# Side-chain changes in a minibinder against a probable molybdenum cofactor guanylyltransferase

The target is a probable molybdenum cofactor guanylyltransferase from Prolixibacteraceae.

Target sequence: MQLTGIILAGGKSSRMGKDKALLELKEQTLLQRAIHFCQSFCDEILISSNSLEHEVEGIQIVSDEISDCGPIGGIYSCLKKSKNDWNFVISVDAPFVEMDFVSFLVAQKDSFDAVVPVHKNGREPLIALYHKKLLPVIETRLITGDYKMQFLLQKVHTNYIDAKGWIKKYPRLFFNINYPEDLKTEKEN

Starting binder sequence: NQEELSKLSFEEMGRLFEEIIREIRRLRAQGIPADSPEMQDKFRRLNELAEAYLEKVRREAAQ

Modelled complex:
Amino acid sequence: MQLTGIILAGGKSSRMGKDKALLELKEQTLLQRAIHFCQSFCDEILISSNSLEHEVEGIQIVSDEISDCGPIGGIYSCLKKSKNDWNFVISVDAPFVEMDFVSFLVAQKDSFDAVVPVHKNGREPLIALYHKKLLPVIETRLITGDYKMQFLLQKVHTNYIDAKGWIKKYPRLFFNINYPEDLKTEKEN
Amino acid sequence: NQEELSKLSFEEMGRLFEEIIREIRRLRAQGIPADSPEMQDKFRRLNELAEAYLEKVRREAAQ
């Protein structure tokens, strides 16, 4: 697909004393897992990170142009580098996202600016599609100090997609790895 | 206003974006606070331009 995968590999914090992107699940780091997933359907992959430890041969690492802005800063810097209009954003924390779900999101693009899943526990802005046309709006947010993804998405044409049926099909679709013990219980794939 | 902004080309919008951002950075370097009237006017203009930009992109994609 003419789609860029933007992999959010790092924040500034390693609350667990370890870099989450380098934690392993089934003999792969979470970063490697995200790369292999995106490689199956993206024609470009960008790693959003400020750490050279996340460097992977043949894949561009993109550091934040504006520091300490949360995920919107990483998305901004990657959108500027992206060769494609549409971009799939995924965090390394979400290793159970499925390709048929991403294909469904892609089918919902229409004329929207972003496609974001919604379920009873909230919205998933870090497992979502963003169009490059958002760049001036995102830059405006960064310059004016408004870093919350929720507020960005409220101000643009966002297609909020009900993911209830998808969670029924894949109960772990949006499960985040937050602690090392989460990796032990998720030994299936 | 949005009607006046809608008449700008993409190139003109780009130049205006750069101009407003430079003005914000200049005021910031002078220590002008974010909540000052001067800074808030620049923020408002930048937000309005961004909105007009998106509307222009959508309009041209529909043609």

All structures and outcomes here come from computation, and none has been measured experimentally.

## 1. M13Q

M13Q comes out ahead of the starting design in the prediction and becomes the reference. Position 13, in the binder's second helix, has no steady target contact as either methionine or glutamine. Elsewhere, binder Phe17 gains packing against target Glu139, Asn47 against Thr140, and Ala50 against Pro136. The effect may be indirect, since the contacts do not show how this change produces it.

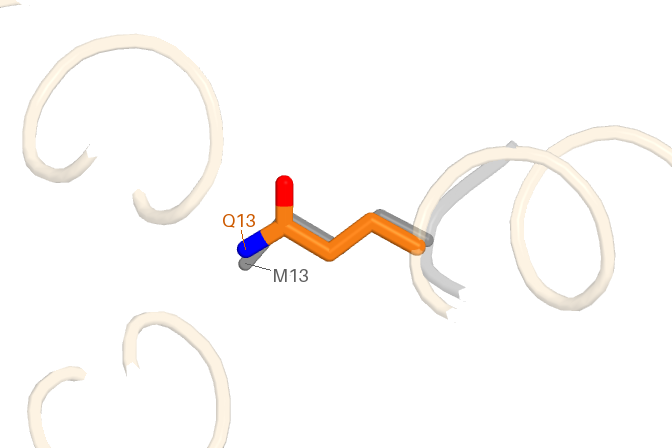
M13Q, with no target residue near enough to draw; close-ups show the old side chain in gray, the new one in orange and target residues in blue. The close-ups each come from a single predicted structure, whose polar contacts are dashed; only those that persist from model to model count as bonds in the text.

## 2. F43K and A50F

Together, F43K and A50F are computed to be strongly unfavorable. In the reference, these third-helix residues lie against the target, Phe43 on Thr144 and Ala50 on Pro136 and Val137. The variant has no reliable pose. Lysine brings charge to a packing position, and phenylalanine adds bulk where a methyl group sat, so either could be responsible.

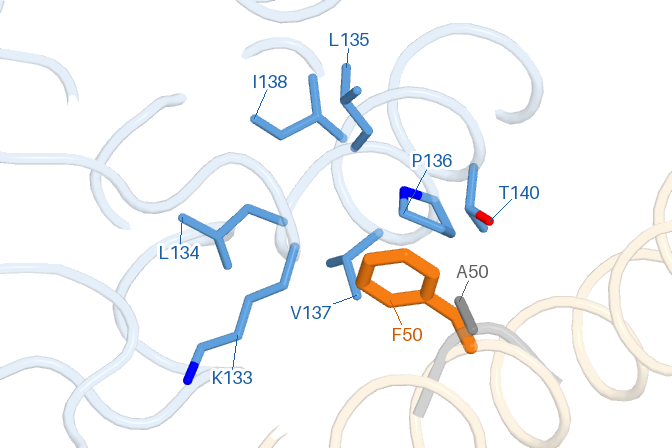
A50F, with the variant laid onto the earlier pose, near target Pro136, Val137 and Thr140.

## 3. L54F and R58Q

The variant with L54F and R58Q falls far behind in the prediction. Further along the third helix, binder Leu54 normally packs against target Lys133, Val137 and Val156. Binder Arg58, although close to the like charge of Lys133, forms a salt bridge with Asp113 and a hydrogen bond with His157. The variant cannot be placed confidently. Glutamine cannot keep the salt bridge and the ring may crowd its neighbors, but these effects are not separable.

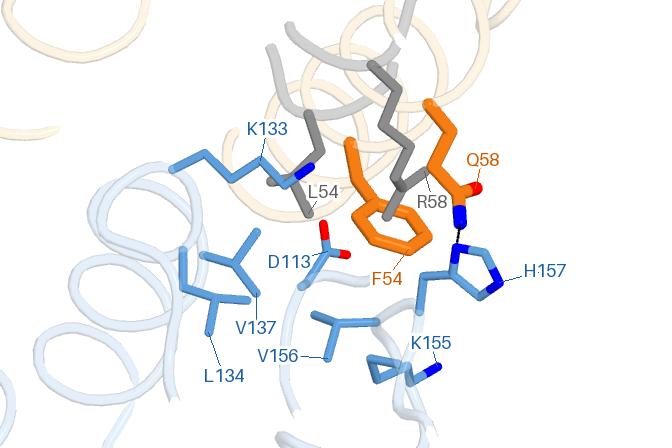
L54F and R58Q near target Asp113, Lys133, Val137, Val156 and His157.

## 4. F17L

F17L is predicted to destabilize the complex substantially. Phe17, in the binder's second helix, covers target Pro136 and Glu139, whereas leucine reaches only Pro136. Binder Asn47 also loses its packing on Thr140, and Tyr53 its packing on Lys133. Leucine is still hydrophobic, but it seems to give up surface here without offering any other interaction in exchange.

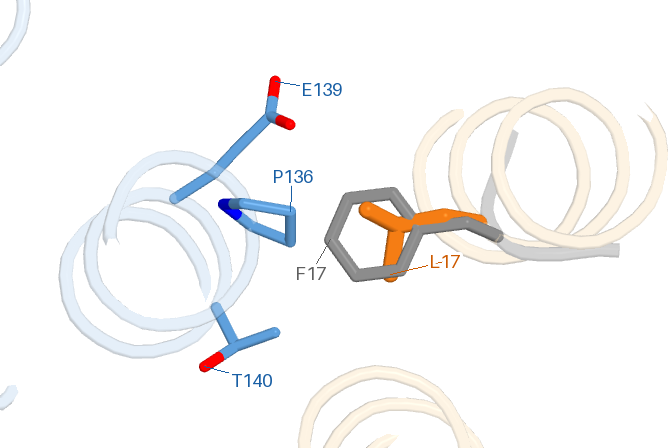
F17L beside target Pro136, Glu139 and Thr140.

## 5. F43M and E51D

The pair F43M and E51D is computed to be favorable, and both changes enter the reference. Binder Met43 rests on target Thr144, as the phenylalanine did. Also in the third helix, Glu51 had no steady partner, but the shorter Asp51 forms a salt bridge with target Lys155.

The surrounding contacts shift too. Binder Tyr53 gains a hydrogen bond to the Lys133 backbone and packing on Val137, Ala50 moves from Pro136 to Thr140, and the Phe17–Glu139 and Asn47–Thr140 contacts disappear. The salt bridge is a plausible contributor, though neither change is tested alone.

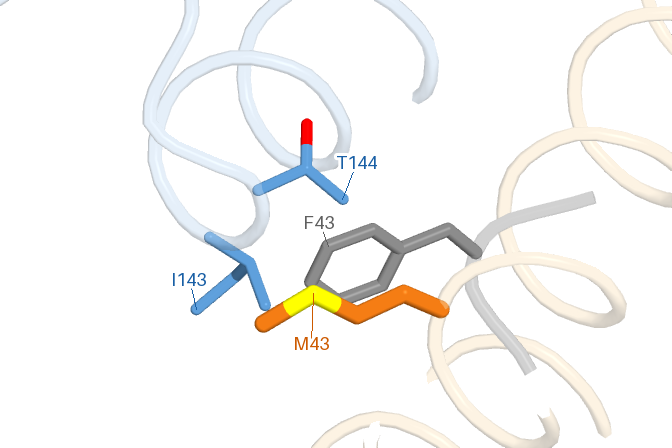
F43M beside target Ile143 and Thr144.

## 6. L54E

With L54E, the design drops far behind the reference in the prediction. Binder Leu54 sits among target Val137, Lys155 and Val156, and with glutamate there the model finds no dependable pose. A nearby lysine might seem to invite an acid, but the valines make this a largely nonpolar site. Stripping water from a carboxylate to place it there is probably too costly.

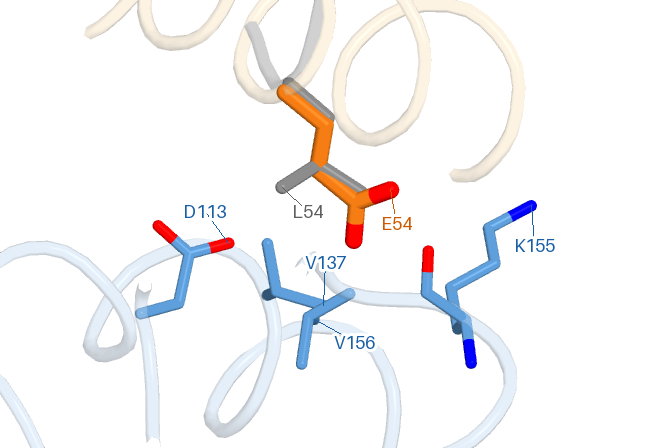
L54E, with the variant laid onto the earlier pose, near target Asp113, Val137, Lys155 and Val156.

## 7. L46V and Y53L

Combining L46V with Y53L is computed to be highly unfavorable. Binder Leu46 packs on target Thr140 and Ile143, while the shorter valine only grazes Thr140. Binder Tyr53 lies across Lys133, Pro136 and Val137 and hydrogen-bonds to the Lys133 backbone, but leucine keeps only Pro136. Binder Leu54 also slips off Lys155 and Val156.

New contacts, including a salt bridge from binder Arg25 to Glu139, do not compensate. Thinner packing along the third helix is the likely cause, with each change's share unknown.

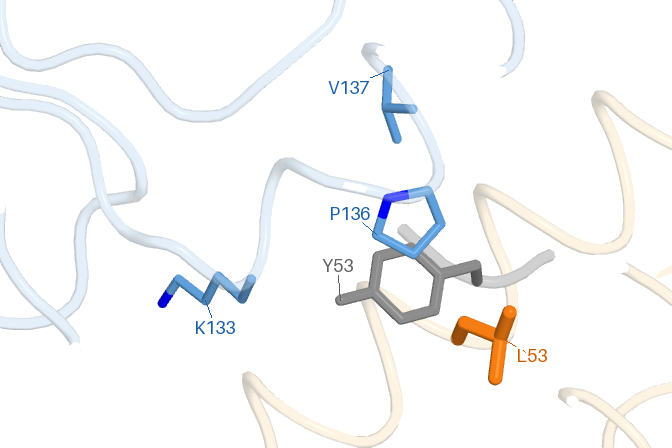
Y53L beside target Lys133, Pro136 and Val137.

## 8. V57A

V57A comes out behind in the prediction. Either side chain at this third-helix position touches target Lys133, but in the variant binder Tyr53 loses its hydrogen bond to the Lys133 backbone and its packing on Val137. Some contacts are gained elsewhere, such as binder Phe17 on Glu139. Valine's extra bulk may help hold the tyrosine, one helical turn away, in position.

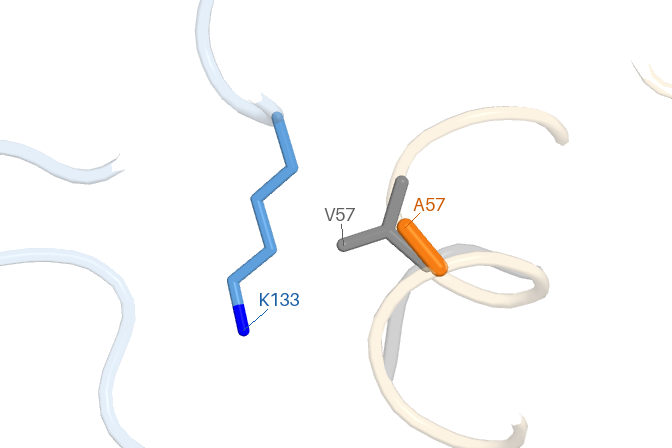
V57A beside target Lys133, with the old binder laid onto the new pose.

## 9. F17Y and A50V

A large destabilization of the complex is predicted for F17Y with A50V. Binder Tyr17 trades packing on target Pro136 for packing on Glu139, and hydrogen-bonds to Glu139, Thr140 and the backbone of Pro136 and Thr140. Binder Val50 adds Val137 to the Thr140 contact that alanine made, while Ile21 loses Glu139.

These mostly richer contacts do not explain the result. Either larger side chain might strain the fit, and a longer list of contacts need not mean a better design.

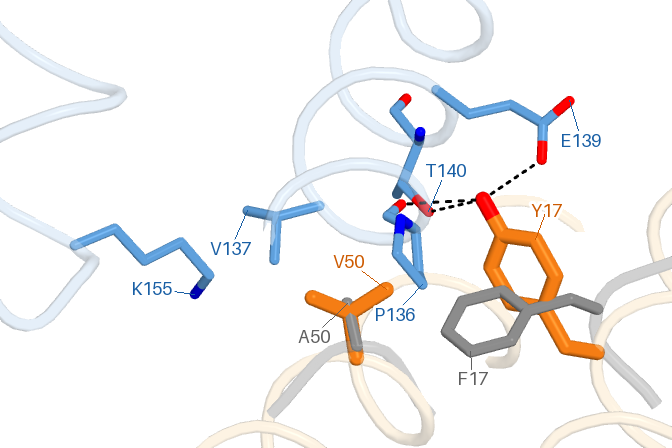
F17Y and A50V near target Pro136, Val137, Glu139, Thr140 and Lys155.

## 10. R28M

R28M is computed to be very unfavorable. From the binder's second helix, Arg28 donates a hydrogen bond to the backbone of target Ile143. Methionine is also long and flexible, but its side chain has no donor and merely brushes that residue. This suggests that the arginine's polar tip anchors this end of the interface.

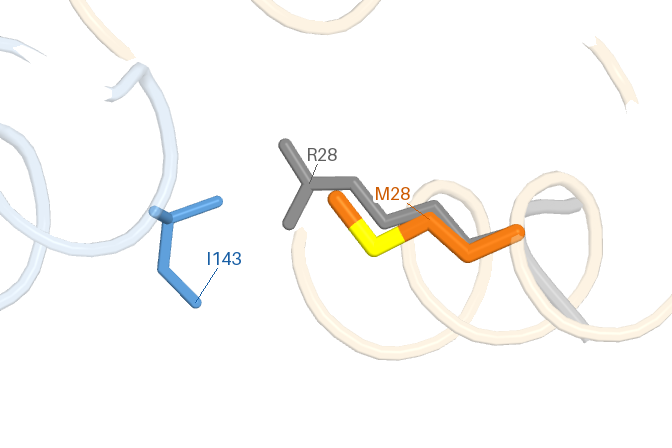
R28M beside target Ile143.

## 11. M43A

The prediction puts M43A well behind the reference, by a large margin. Binder Met43 packs against target Thr144, which alanine scarcely reaches. Binder Tyr53 also loses its backbone hydrogen bond to Lys133 and its contact with Val137, and binder Glu18 comes near the like charge of target Glu139. Position 43 appears to need enough nonpolar bulk, such as methionine or phenylalanine supplies, to keep the helix seated.

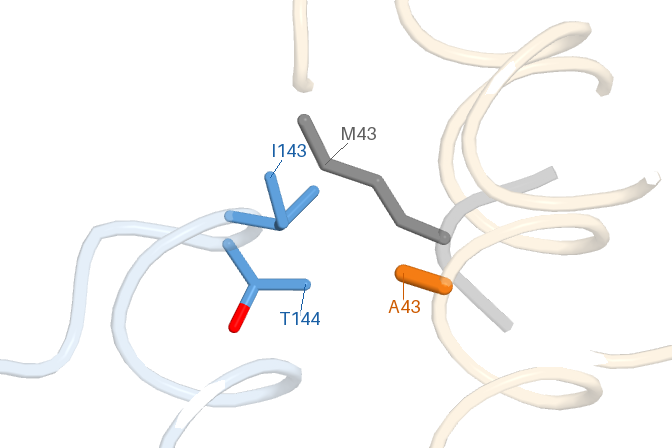
M43A near target Ile143 and Thr144.

## 12. L54V

L54V is computed to be about neutral, so the reference keeps its leucine. Binder Val54 holds on to target Val156 but gives up Val137 and Lys155. Set beside the glutamate variant, this suggests that nonpolar character matters more here than retaining all of leucine's contacts.

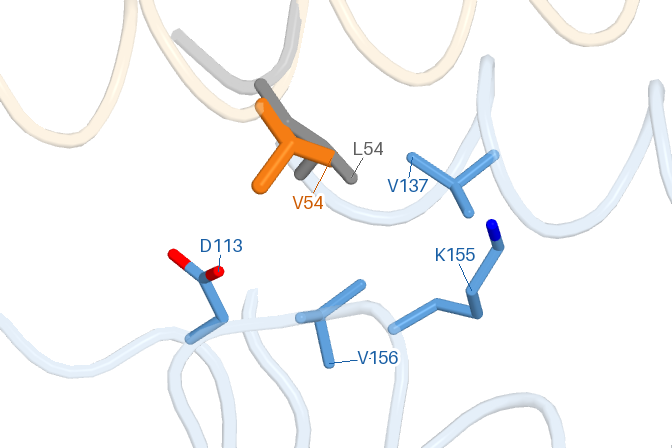
L54V near target Asp113, Val137, Lys155 and Val156.

## 13. D51E and L54A

D51E and L54A together come out far behind in the prediction. The reference pairs binder Asp51 with target Lys155 and sets Leu54 against Val137, Lys155 and Val156, whereas the variant has no trustworthy pose. Earlier designs docked with Glu51, so suspicion falls on alanine being too small at position 54. The salt bridge may be lost as well, however, and neither change is isolated.

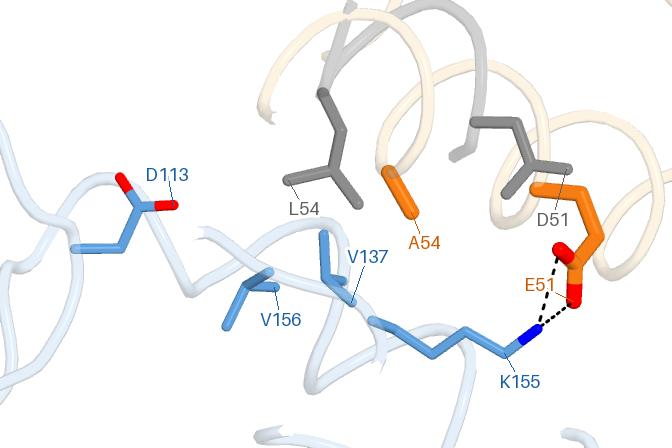
L54A and D51E near target Asp113, Val137, Lys155 and Val156.

## 14. Q2V and F17Q

Q2V with F17Q is predicted to stabilize the complex, and this variant becomes the reference. Position 2, in the binder's first helix, makes no steady target contact before or after. Binder Gln17 keeps phenylalanine's packing on target Pro136 and adds hydrogen bonds to the Pro136 backbone and to Thr140.

Glutamine's methylene groups can rest on the proline while its amide finds polar partners, something leucine could not offer. That makes F17Q the likelier contributor, although an indirect effect of Q2V remains possible.

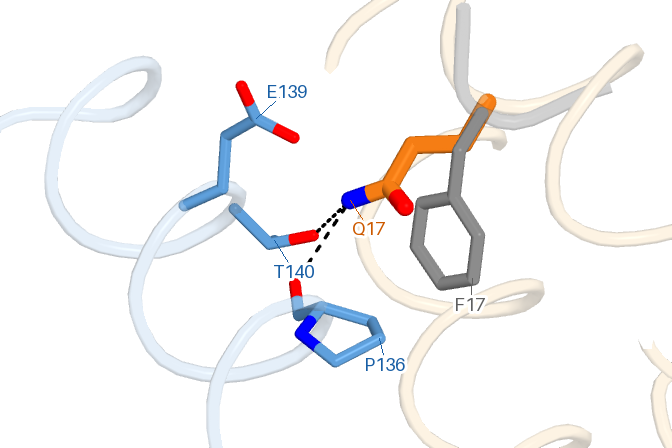
F17Q beside target Pro136, Glu139 and Thr140.

## 15. R25Y and N47L

The prediction leaves R25Y with N47L roughly level with the reference, and neither change is kept. Binder Arg25, in the second helix, only skims target Ile66 and Ile143, while tyrosine packs on Ile143. In the third helix, Leu47 packs on Thr144, where asparagine had faint contact with Thr140 and Thr144. Meanwhile binder Gln17 switches its hydrogen bond from Thr140 to Glu139. The added packing may contribute little, or gains and losses may cancel.

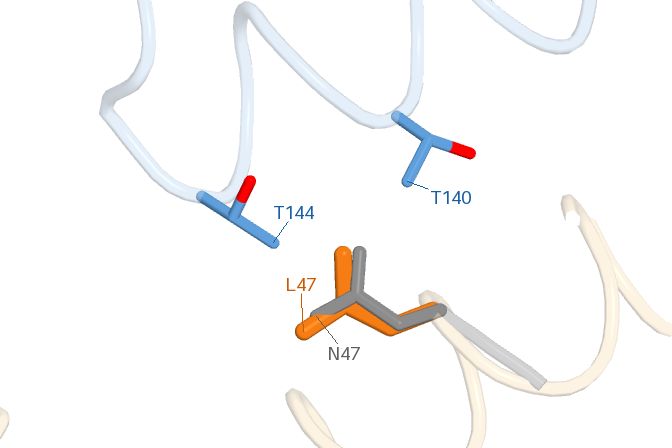
N47L near target Thr140 and Thr144.

## What the predictions favor against this target

The best design is the variant from section 14, carrying Q2V, M13Q, F17Q, F43M and E51D. It comes out far ahead of the start in the prediction, with a confidently modelled interface.

Final binder sequence: NVEELSKLSFEEQGRLQEEIIREIRRLRAQGIPADSPEMQDKMRRLNELADAYLEKVRREAAQ

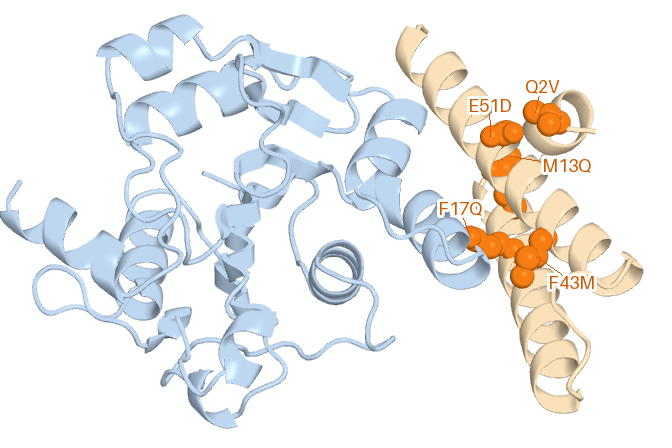
The final complex, with the target in pale blue, the binder in pale orange and side chains that differ from the start as orange spheres.

The binder's second and third helices carry the interface, mainly against the target helix running from Lys133 to Thr144. The predictions favor nonpolar packing from binder Ile21, Ile24 and Leu46 around target Ile143, a sizable nonpolar residue such as Met43 on Thr144, and leucine or valine at position 54 against Val156. Binder Tyr53 spans Lys133, Pro136 and Val137, apparently supported by Val57. Alanine remains the safest choice at position 50, although larger residues are tried only alongside other changes.

Among polar groups, the favored design has binder Gln17 hydrogen-bonding to the Pro136 backbone and Thr140, Arg28 reaching the Ile143 backbone, and salt bridges from Asp51 to target Lys155 and from Arg58 to target Asp113. Of these, only Arg28 has its value tested by a change on its own.

The predictions argue against an acid at binder position 54, alanine at 43 or 57, leucine at 17, and removal of the hydrogen-bond donor at 28. They also disfavor shortening positions 46 and 53 together, and they show that extra contacts alone do not guarantee a gain.